The site on this MxaD family protein posed a mixed chemical problem: aromatic, aliphatic and proline residues lay among charged and polar ones, on a surface built from loops, helices and strands. A binder had to cover the nonpolar groups without stranding the polar ones away from water or hydrogen-bond partners.

Target sequence: MLKAQAQTVIIAPSNDVWELIGGFNSLPDWLPFIRESKLSEGGRVRTLQSHKGDKIIERLEGFSEDKTFYSYSIINAPFPVSSYLSTISVKAIDDKSCQVTWFGSFMADDSVKDSDVIELFTTIYSDGLKELSNNFV

Starting nanobody (VHH) sequence: DVQLVESGGGLVQPGGSLRLSCVASGFAFSVYTMGWVRQAPGKGLEWVSEISYTGDTNYADSVKGRFAISRDNAKNTLYLQMNRLKPEDTAVYYCARGEYFPPRFSYAGQGTQVTVSS

Co-folded model of the target and the binder:
């Protein structure tokens, strides 16, 4: 089981950041990778359209408003992984700042190197968190 | 740091063939879509071809059936086989990495000149 993680500190209250990112349908609001998101299955499934035209279908696996995190899996996506489970979370540092952590676990497809898949998702997570930070300048 | 080093360009007569190479380093080549773009004199960049990490290929209409993109992940190398070359194929050819975030492609190399002339 391979792992990737990124984190960033945002100079904004944790509740403000969670308000932007905590909805399972909110990815297009802050993540430039995603152009569109639609919910189905009672809100438990999101169907995403990426800017480069990919369709990505994901399932909500866990959610906590109190602890400000959610976890999700991939039903179908053009990534070289299986058994994908990821979590995004917000934790207050103080009244005016927070840490956002985005991490995942997965298996790499046989056709690609394990280290390449780890780098891929580390880059996606870190670039996504950089774009998130830009919303709170 | 991302590095892309293009080679294989040159002067060729119409109807000739060339094979371009791009050696990549500084990133996880095997999981990125890779592509070729070109810039003719006095013109903007034109997308030519791309190949996904699974080997799926796509081509601009102007080169379909004449150009073949391929990759060797073990050598971190992207190729473009160019056949039945025409004067309108004259351009600097750049290797490009497909991006997951906009813009769709990024470039790092100097390119390689292809000139198709009698």
């Amino acid at each position: 089981m391979l792992k990737a993680q990124a984190q960033t500190v945002i100079i904004a209250p944790s509740n403000d950041v969670w308000e932007l990112i905590g909805g399972f349908n909110s990815l297009p609001d802050w993540l430039p990778f995603i152009r569109e998101s639609k919910l189905s299955e009672g809100g438990r499934v999101r169907t995403l359209q990426s800017h480069k035209g990919d369709k990505i279908i994901e399932r909500l696996e866990g959610f906590s408003e109190d602890k400000t995190f959610y976890s999700y899996s991939i039903i179908n996506a053009p990534f070289p992984v299986s058994s994908y489970l990821s979590t995004i979370s917000v934790k207050a540092i103080d009244d005016k700042s927070c840490q956002v952590t985005w991490f995942g676990s997965f298996m790499a497809d046989d056709s690609v190197k394990d280290s390449d898949v780890i780098e891929l998702f580390t880059t996606i997570y870190s670039d996504g968190l950089k774009e998130l930070s830009n919303n709170f300048v | 740091d991302v590095q892309l080093v293009e080679s294989g360009g040159g002067l060729v007569q119409p109807g000739g063939s060339l094979r371009l190479s791009c050696v990549a380093s500084g990133f996880a080549f095997s999981v990125y879509t890779m592509g070729w773009v070109r810039q003719a004199p006095g013109k903007g960049l034109e997308w030519v071809s791309e190949i996904s990490y699974t080997g799926d290929t796509n081509y601009a209409d102007s080169v379909k059936g004449r150009f073949a993109i391929s990759r060797d992940n073990a050598k971190n190398t992207l190729y473009l086989q160019m056949n039945r070359l025409k004067p309108e194929d004259t351009a600097v050819y750049y290797c490009a990495r497909g991006e997951y975030f906009p813009p769709r492609f990024s470039y790092a190399g100097q390119g390689t000149q292809v000139t198709v002339s009698s």

All structures were predicted, and every statement about binding rests on computed assessments of their interfaces, not on measurement. Residues are numbered sequentially along each chain, not by an antibody scheme. Each mutant was made from and compared with the baseline, the best design up to that point.

## Tyr32 to Lys

Binder Tyr32, which only grazed target Thr123, was changed to Lys. The mutant was a poorer predicted binder and could not be placed reliably on the target. So marginal a contact did not explain the loss.

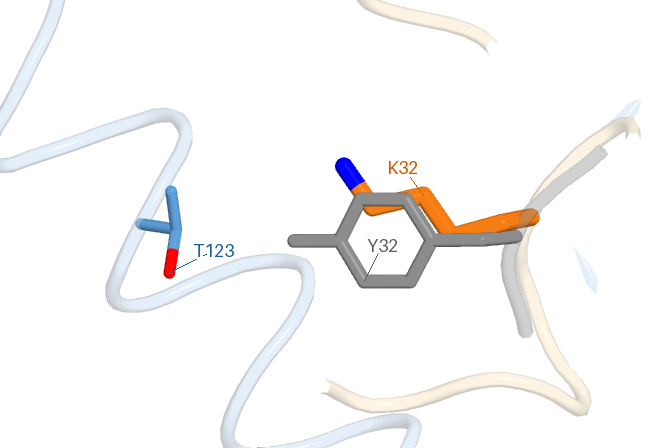
Tyr32 to Lys beside target Thr123, with the old side chain in gray, the new one in orange and the target in blue. In every panel, a dashed line is a polar contact in that particular model; some don't hold up in repeat predictions, and the text doesn't count them.

## Arg104 to Thr

Thr replaced binder Arg104, which had no consistent contact with the target. The mutation was computed to be unfavorable, and the binding mode became uncertain. The contacts offered no reason for this.

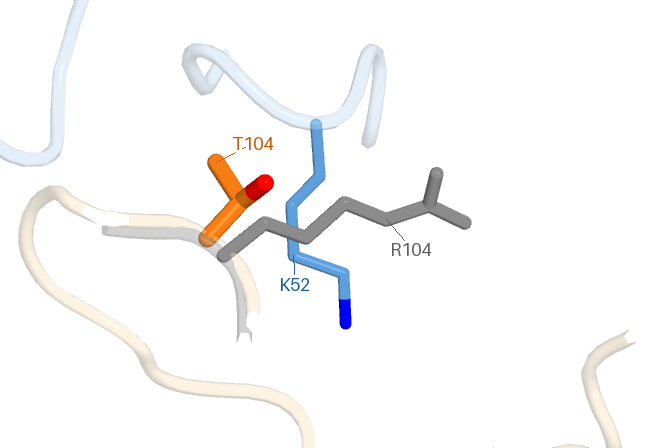
Arg104 to Thr, shown with target Lys52.

## Ala28 to Tyr

Binder Ala28, which rested against the target's helical residues Asp116 and Glu119, became Tyr. This was predicted to weaken binding, and no dependable complex emerged. A large ring probably lacked room so close to the helix.

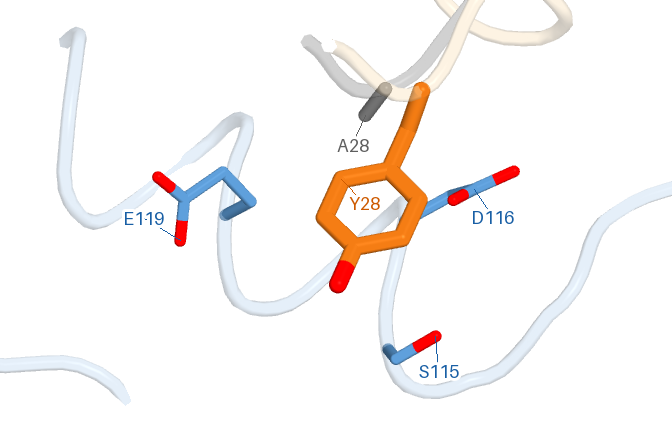
Ala28 to Tyr, with target Ser115, Asp116 and Glu119.

## Tyr32 to His

Binder Tyr32, with its glancing contact to target Thr123, was next changed to His. The mutation was expected to hurt, and it left the nanobody's placement unresolved. Since neither His nor Lys could stand in, Tyr may have supported the binder's own loop structure, although the contacts did not establish this.

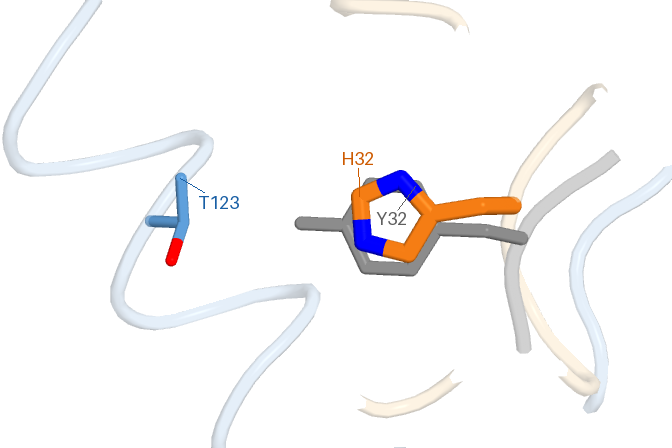
Tyr32 to His, beside target Thr123.

## Tyr53 to Trp

Trp replaced binder Tyr53, which hydrogen-bonded to the backbone of target Phe79 and leaned on Pro80. The mutant was a better predicted binder and became the baseline. Trp53 bonded instead to the backbone of target Pro78 and contacted Phe79, Pro80 and Asp109. The broader indole likely covered more of this loop while still supplying a hydrogen-bond donor.

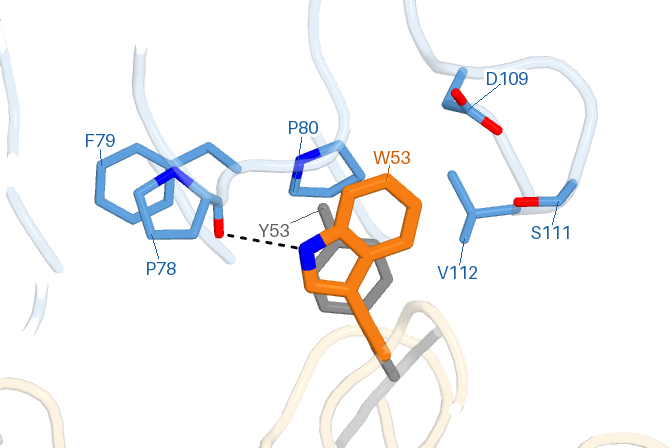
Tyr53 to Trp, with target Pro78, Phe79, Pro80 and Asp109.

## Arg104 to Ser

In the Trp53 baseline, binder Arg104 lay against target Lys52. Changing it to Ser was expected to reduce affinity sharply, and no reliable arrangement was found. Ser and Thr both lack the length and charge of Arg, but the Lys52 contact was at most a partial explanation, because Thr had been unfavorable before that contact was established.

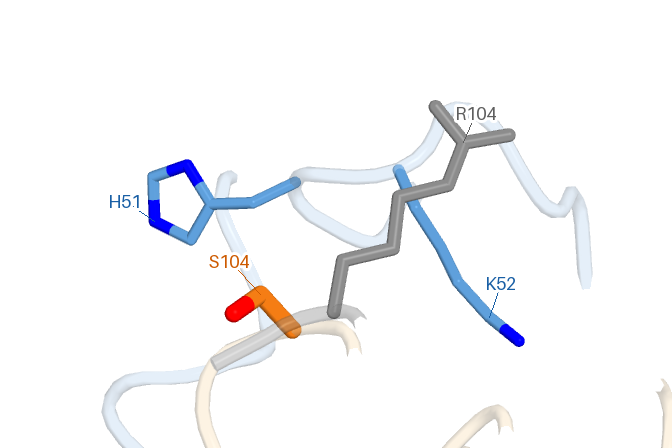
Arg104 to Ser, near target His51 and Lys52.

## Tyr100 to Lys

Binder Tyr100, nestled among target Phe33, Phe79, Leu120 and Ile124, was mutated to Lys. The change was computed to be highly unfavorable and yielded no well-defined complex. A flexible, charged chain presumably could not reproduce the particular fit of Tyr in this nonpolar patch.

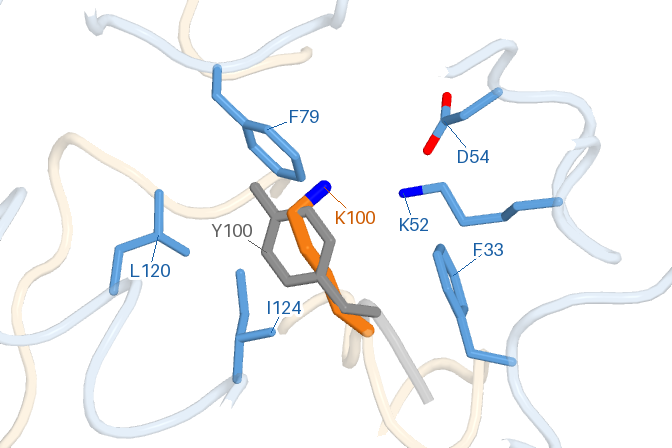
Tyr100 to Lys, with target Phe33, Phe79, Leu120 and Ile124.

## Ala28 to Arg

Arg was substituted for binder Ala28, which touched target Asp116 and Glu119 and now also hydrogen-bonded to Glu119 through its backbone. The result was a much poorer predicted binder with no settled position. Although Arg can pair with acidic residues, its bulk apparently mattered more, as with Tyr.

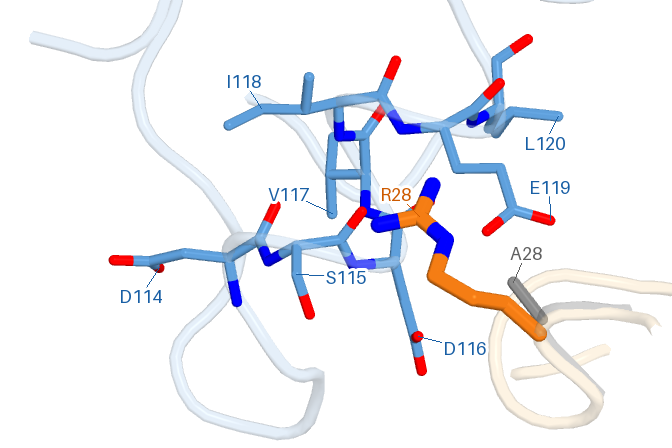
Ala28 to Arg, laid onto the earlier design's pose, with target residues Asp114 through Leu120.

## Tyr100 to Phe

Changing binder Tyr100 to Phe removed only the hydroxyl from the ring that met target Phe33, Phe79, Leu120 and Ile124. This was predicted to weaken binding greatly, and the complex could not be modelled with confidence. An aromatic ring alone therefore seemed insufficient. No hydrogen bond from the hydroxyl to the target had been seen, so its role remained unexplained.

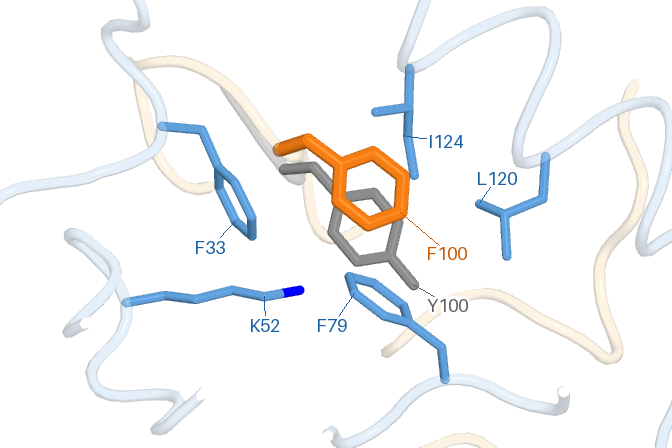
Tyr100 to Phe, among target Phe33, Lys52, Phe79, Leu120 and Ile124.

## Val31 to Asn

Binder Val31, which fitted against target Pro80, Val112, Asp116 and Leu120, was replaced by Asn. The mutation was expected to hurt considerably and gave no trustworthy binding mode. A polar amide would probably lose water in these mostly nonpolar surroundings without gaining adequate partners.

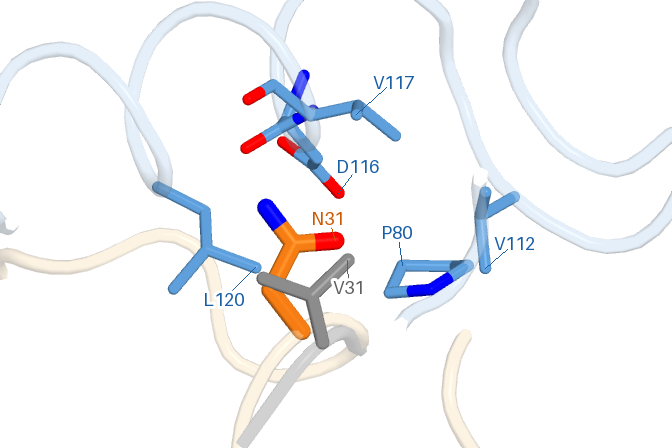
Val31 to Asn, laid onto the earlier design's pose, with target Pro80, Val112, Asp116, Val117 and Leu120.

## Ala28 to Gly

Gly replaced binder Ala28, which contacted target Asp116 and Glu119 and made a backbone hydrogen bond to the latter. The mutation was predicted to strengthen binding greatly and joined Trp53 in the baseline.

Gly28 kept only the hydrogen bond. Nearby, binder Ser30 gained a contact with target Val112, a hydrogen bond to the Lys113 backbone, and another from its own backbone to Asp116. Meanwhile, binder Tyr100 lost target Phe33, and binder Phe101 lost target Leu31 and Pro32. Removing the methyl group, or freeing the backbone, likely let the loop settle closer to the target, outweighing those losses.

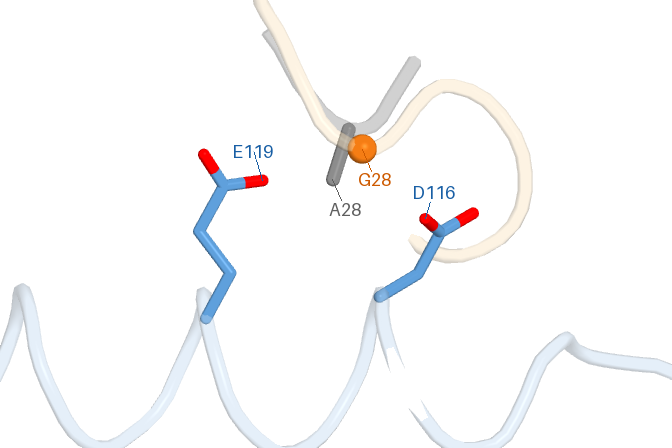
Ala28 to Gly, beside target Asp116 and Glu119.

## Tyr100 to Leu

Binder Tyr100, now in contact with target Phe79 and Leu120, was changed to Leu. This mutant was a far poorer predicted binder, and its orientation was undetermined. Together with the Phe result, this suggested that hydrophobicity alone did not satisfy the position.

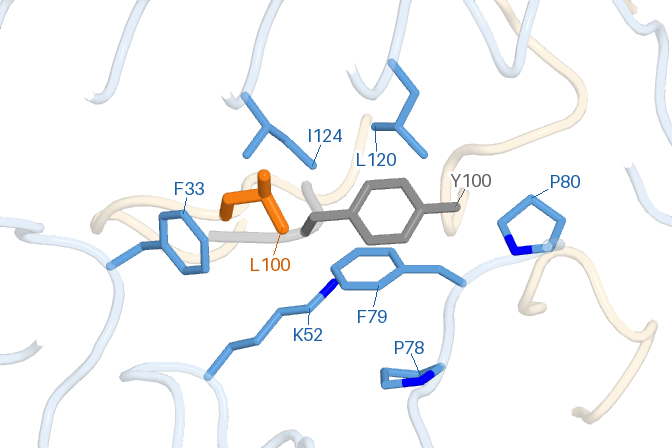
Tyr100 to Leu, with target Phe33, Phe79, Leu120 and Ile124.

## Gly28 to Thr

Thr was introduced at binder Gly28, whose backbone hydrogen-bonded to target Glu119. The mutation was computed to be strongly unfavorable, leaving no credible model of the interface. A branched side chain probably obstructed the loop arrangement that Gly allowed.

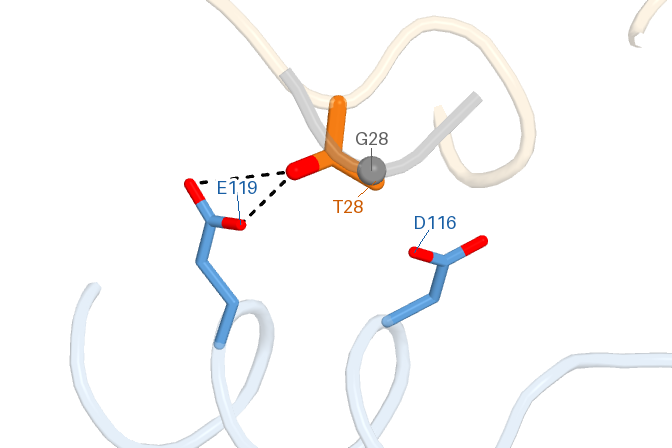
Gly28 to Thr, near target Asp116 and Glu119.

## Trp53 to His

His replaced binder Trp53, which bonded to the backbone of target Pro78 and covered Phe79, Pro80, Asp109 and Val112. The change was expected to reduce affinity. His53 retained only target Pro80 and Val112, and binder Asn73 lost its hydrogen bond to the backbone of target Ser111. Binder Phe101 gained contacts with target Ile34 and Phe79, but these apparently did not offset the smaller ring's reduced coverage.

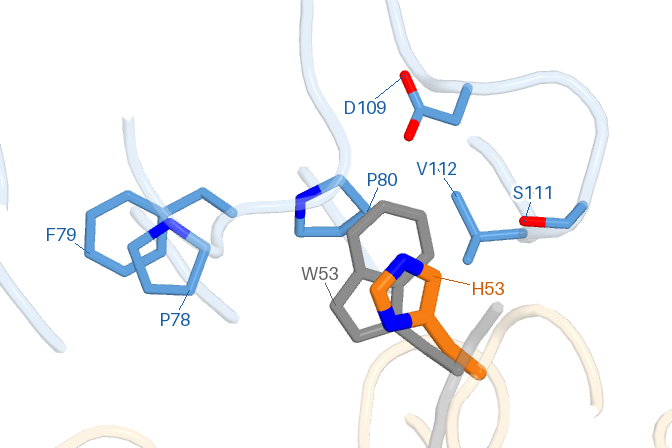
Trp53 to His, with target Pro78, Phe79, Pro80, Asp109, Ser111 and Val112.

## Tyr100 to Lys with Gly28

Binder Tyr100 was again mutated to Lys, this time in the Gly28 baseline, where it lay against target Phe79 and Leu120. Binding was predicted to weaken severely, and no reliable placement was obtained. The preference for Tyr thus appeared to hold in both baselines.

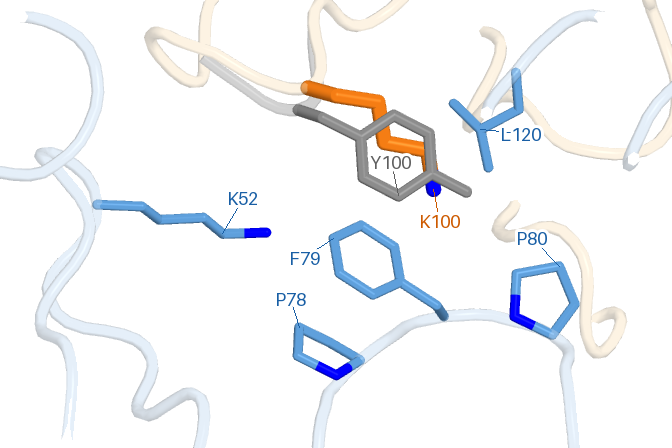
Tyr100 to Lys, with target Lys52, Pro78, Phe79, Pro80 and Leu120.

## Gly28 to Lys

Binder Gly28, linked through its backbone to target Glu119, became Lys. The mutation was expected to hurt substantially, and the bound geometry was unclear. As with Arg, any attraction to the acidic helix seemed unable to repay the cost of fitting a long side chain.

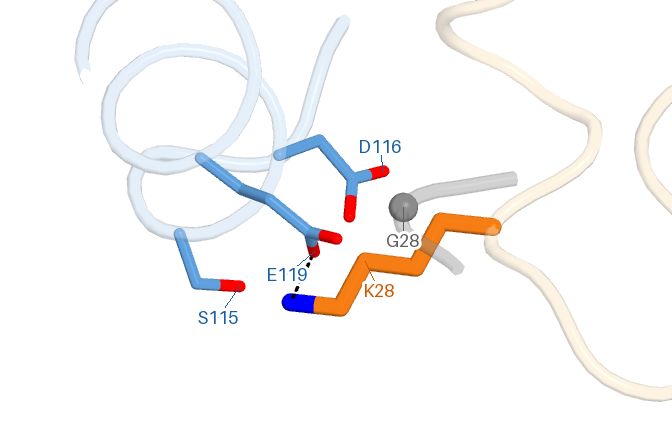
Gly28 to Lys, beside target Ser115, Asp116 and Glu119.

## Pro102 to Glu

Glu replaced binder Pro102, which sat against target His51. The mutation was expected to enhance affinity greatly and was carried forward. Glu102 kept that contact, while binder Phe101 gained backbone-to-backbone hydrogen bonds with target His51 and Lys52 and a contact with Phe79. No salt bridge appeared, so the benefit may have come from releasing proline's backbone constraint. With no other replacement tried, a role for the charge could not be excluded.

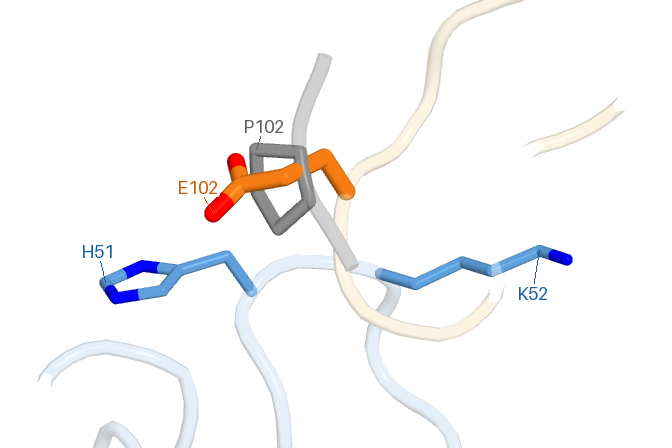
Pro102 to Glu, with target His51 and Lys52.

## Final design and target preferences

The best design combined Tyr53 to Trp, Ala28 to Gly and Pro102 to Glu. It was a far better predicted binder than the starting nanobody, with a confidently modelled interface.

Final sequence: DVQLVESGGGLVQPGGSLRLSCVASGFGFSVYTMGWVRQAPGKGLEWVSEISWTGDTNYADSVKGRFAISRDNAKNTLYLQMNRLKPEDTAVYYCARGEYFEPRFSYAGQGTQVTVSS

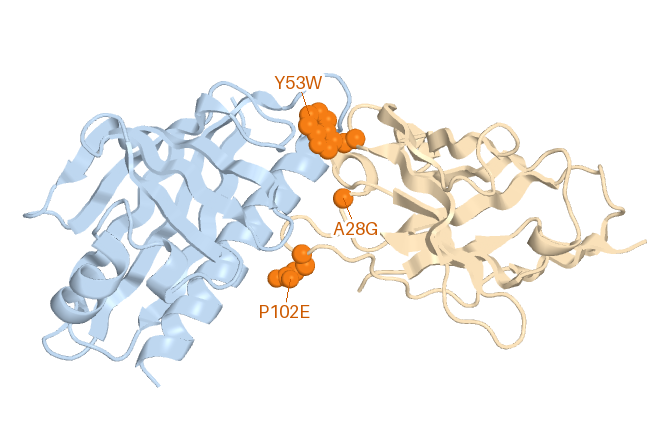
The final complex, with the target in pale blue, the binder in pale orange and the side chains that differ from the start as orange spheres.

The predictions favored a binder that covered the nonpolar surface with closely fitting side chains. Binder Val31 met target Pro80, Val112, Val117 and Leu120. At binder position 53, a large aromatic was preferred: Trp spanned target Phe79, Pro80, Asp109 and Val112, although its Pro78 hydrogen bond was absent from the final model. Binder position 100 called for Tyr against target Phe79 and Leu120, while binder Phe101, never varied, reached target Phe33, Ser50, Phe79 and Ile124.

Around this core, the models favored hydrogen bonds involving the backbone. Gly was preferred at binder position 28, bonding to target Glu119, and Glu over Pro at 102, with the adjacent binder backbone paired to target His51 and Lys52. Binder Ser30, Asn73, Asn76 and Glu99 supplied further hydrogen bonds but were not tested. The predictions argued against adding bulk at binder position 28, even with a complementary charge, and against a polar amide at 31, a smaller ring at 53, or Phe, Leu or Lys at 100. They also favored keeping binder Tyr32 and Arg104, despite their sparse contact with the target.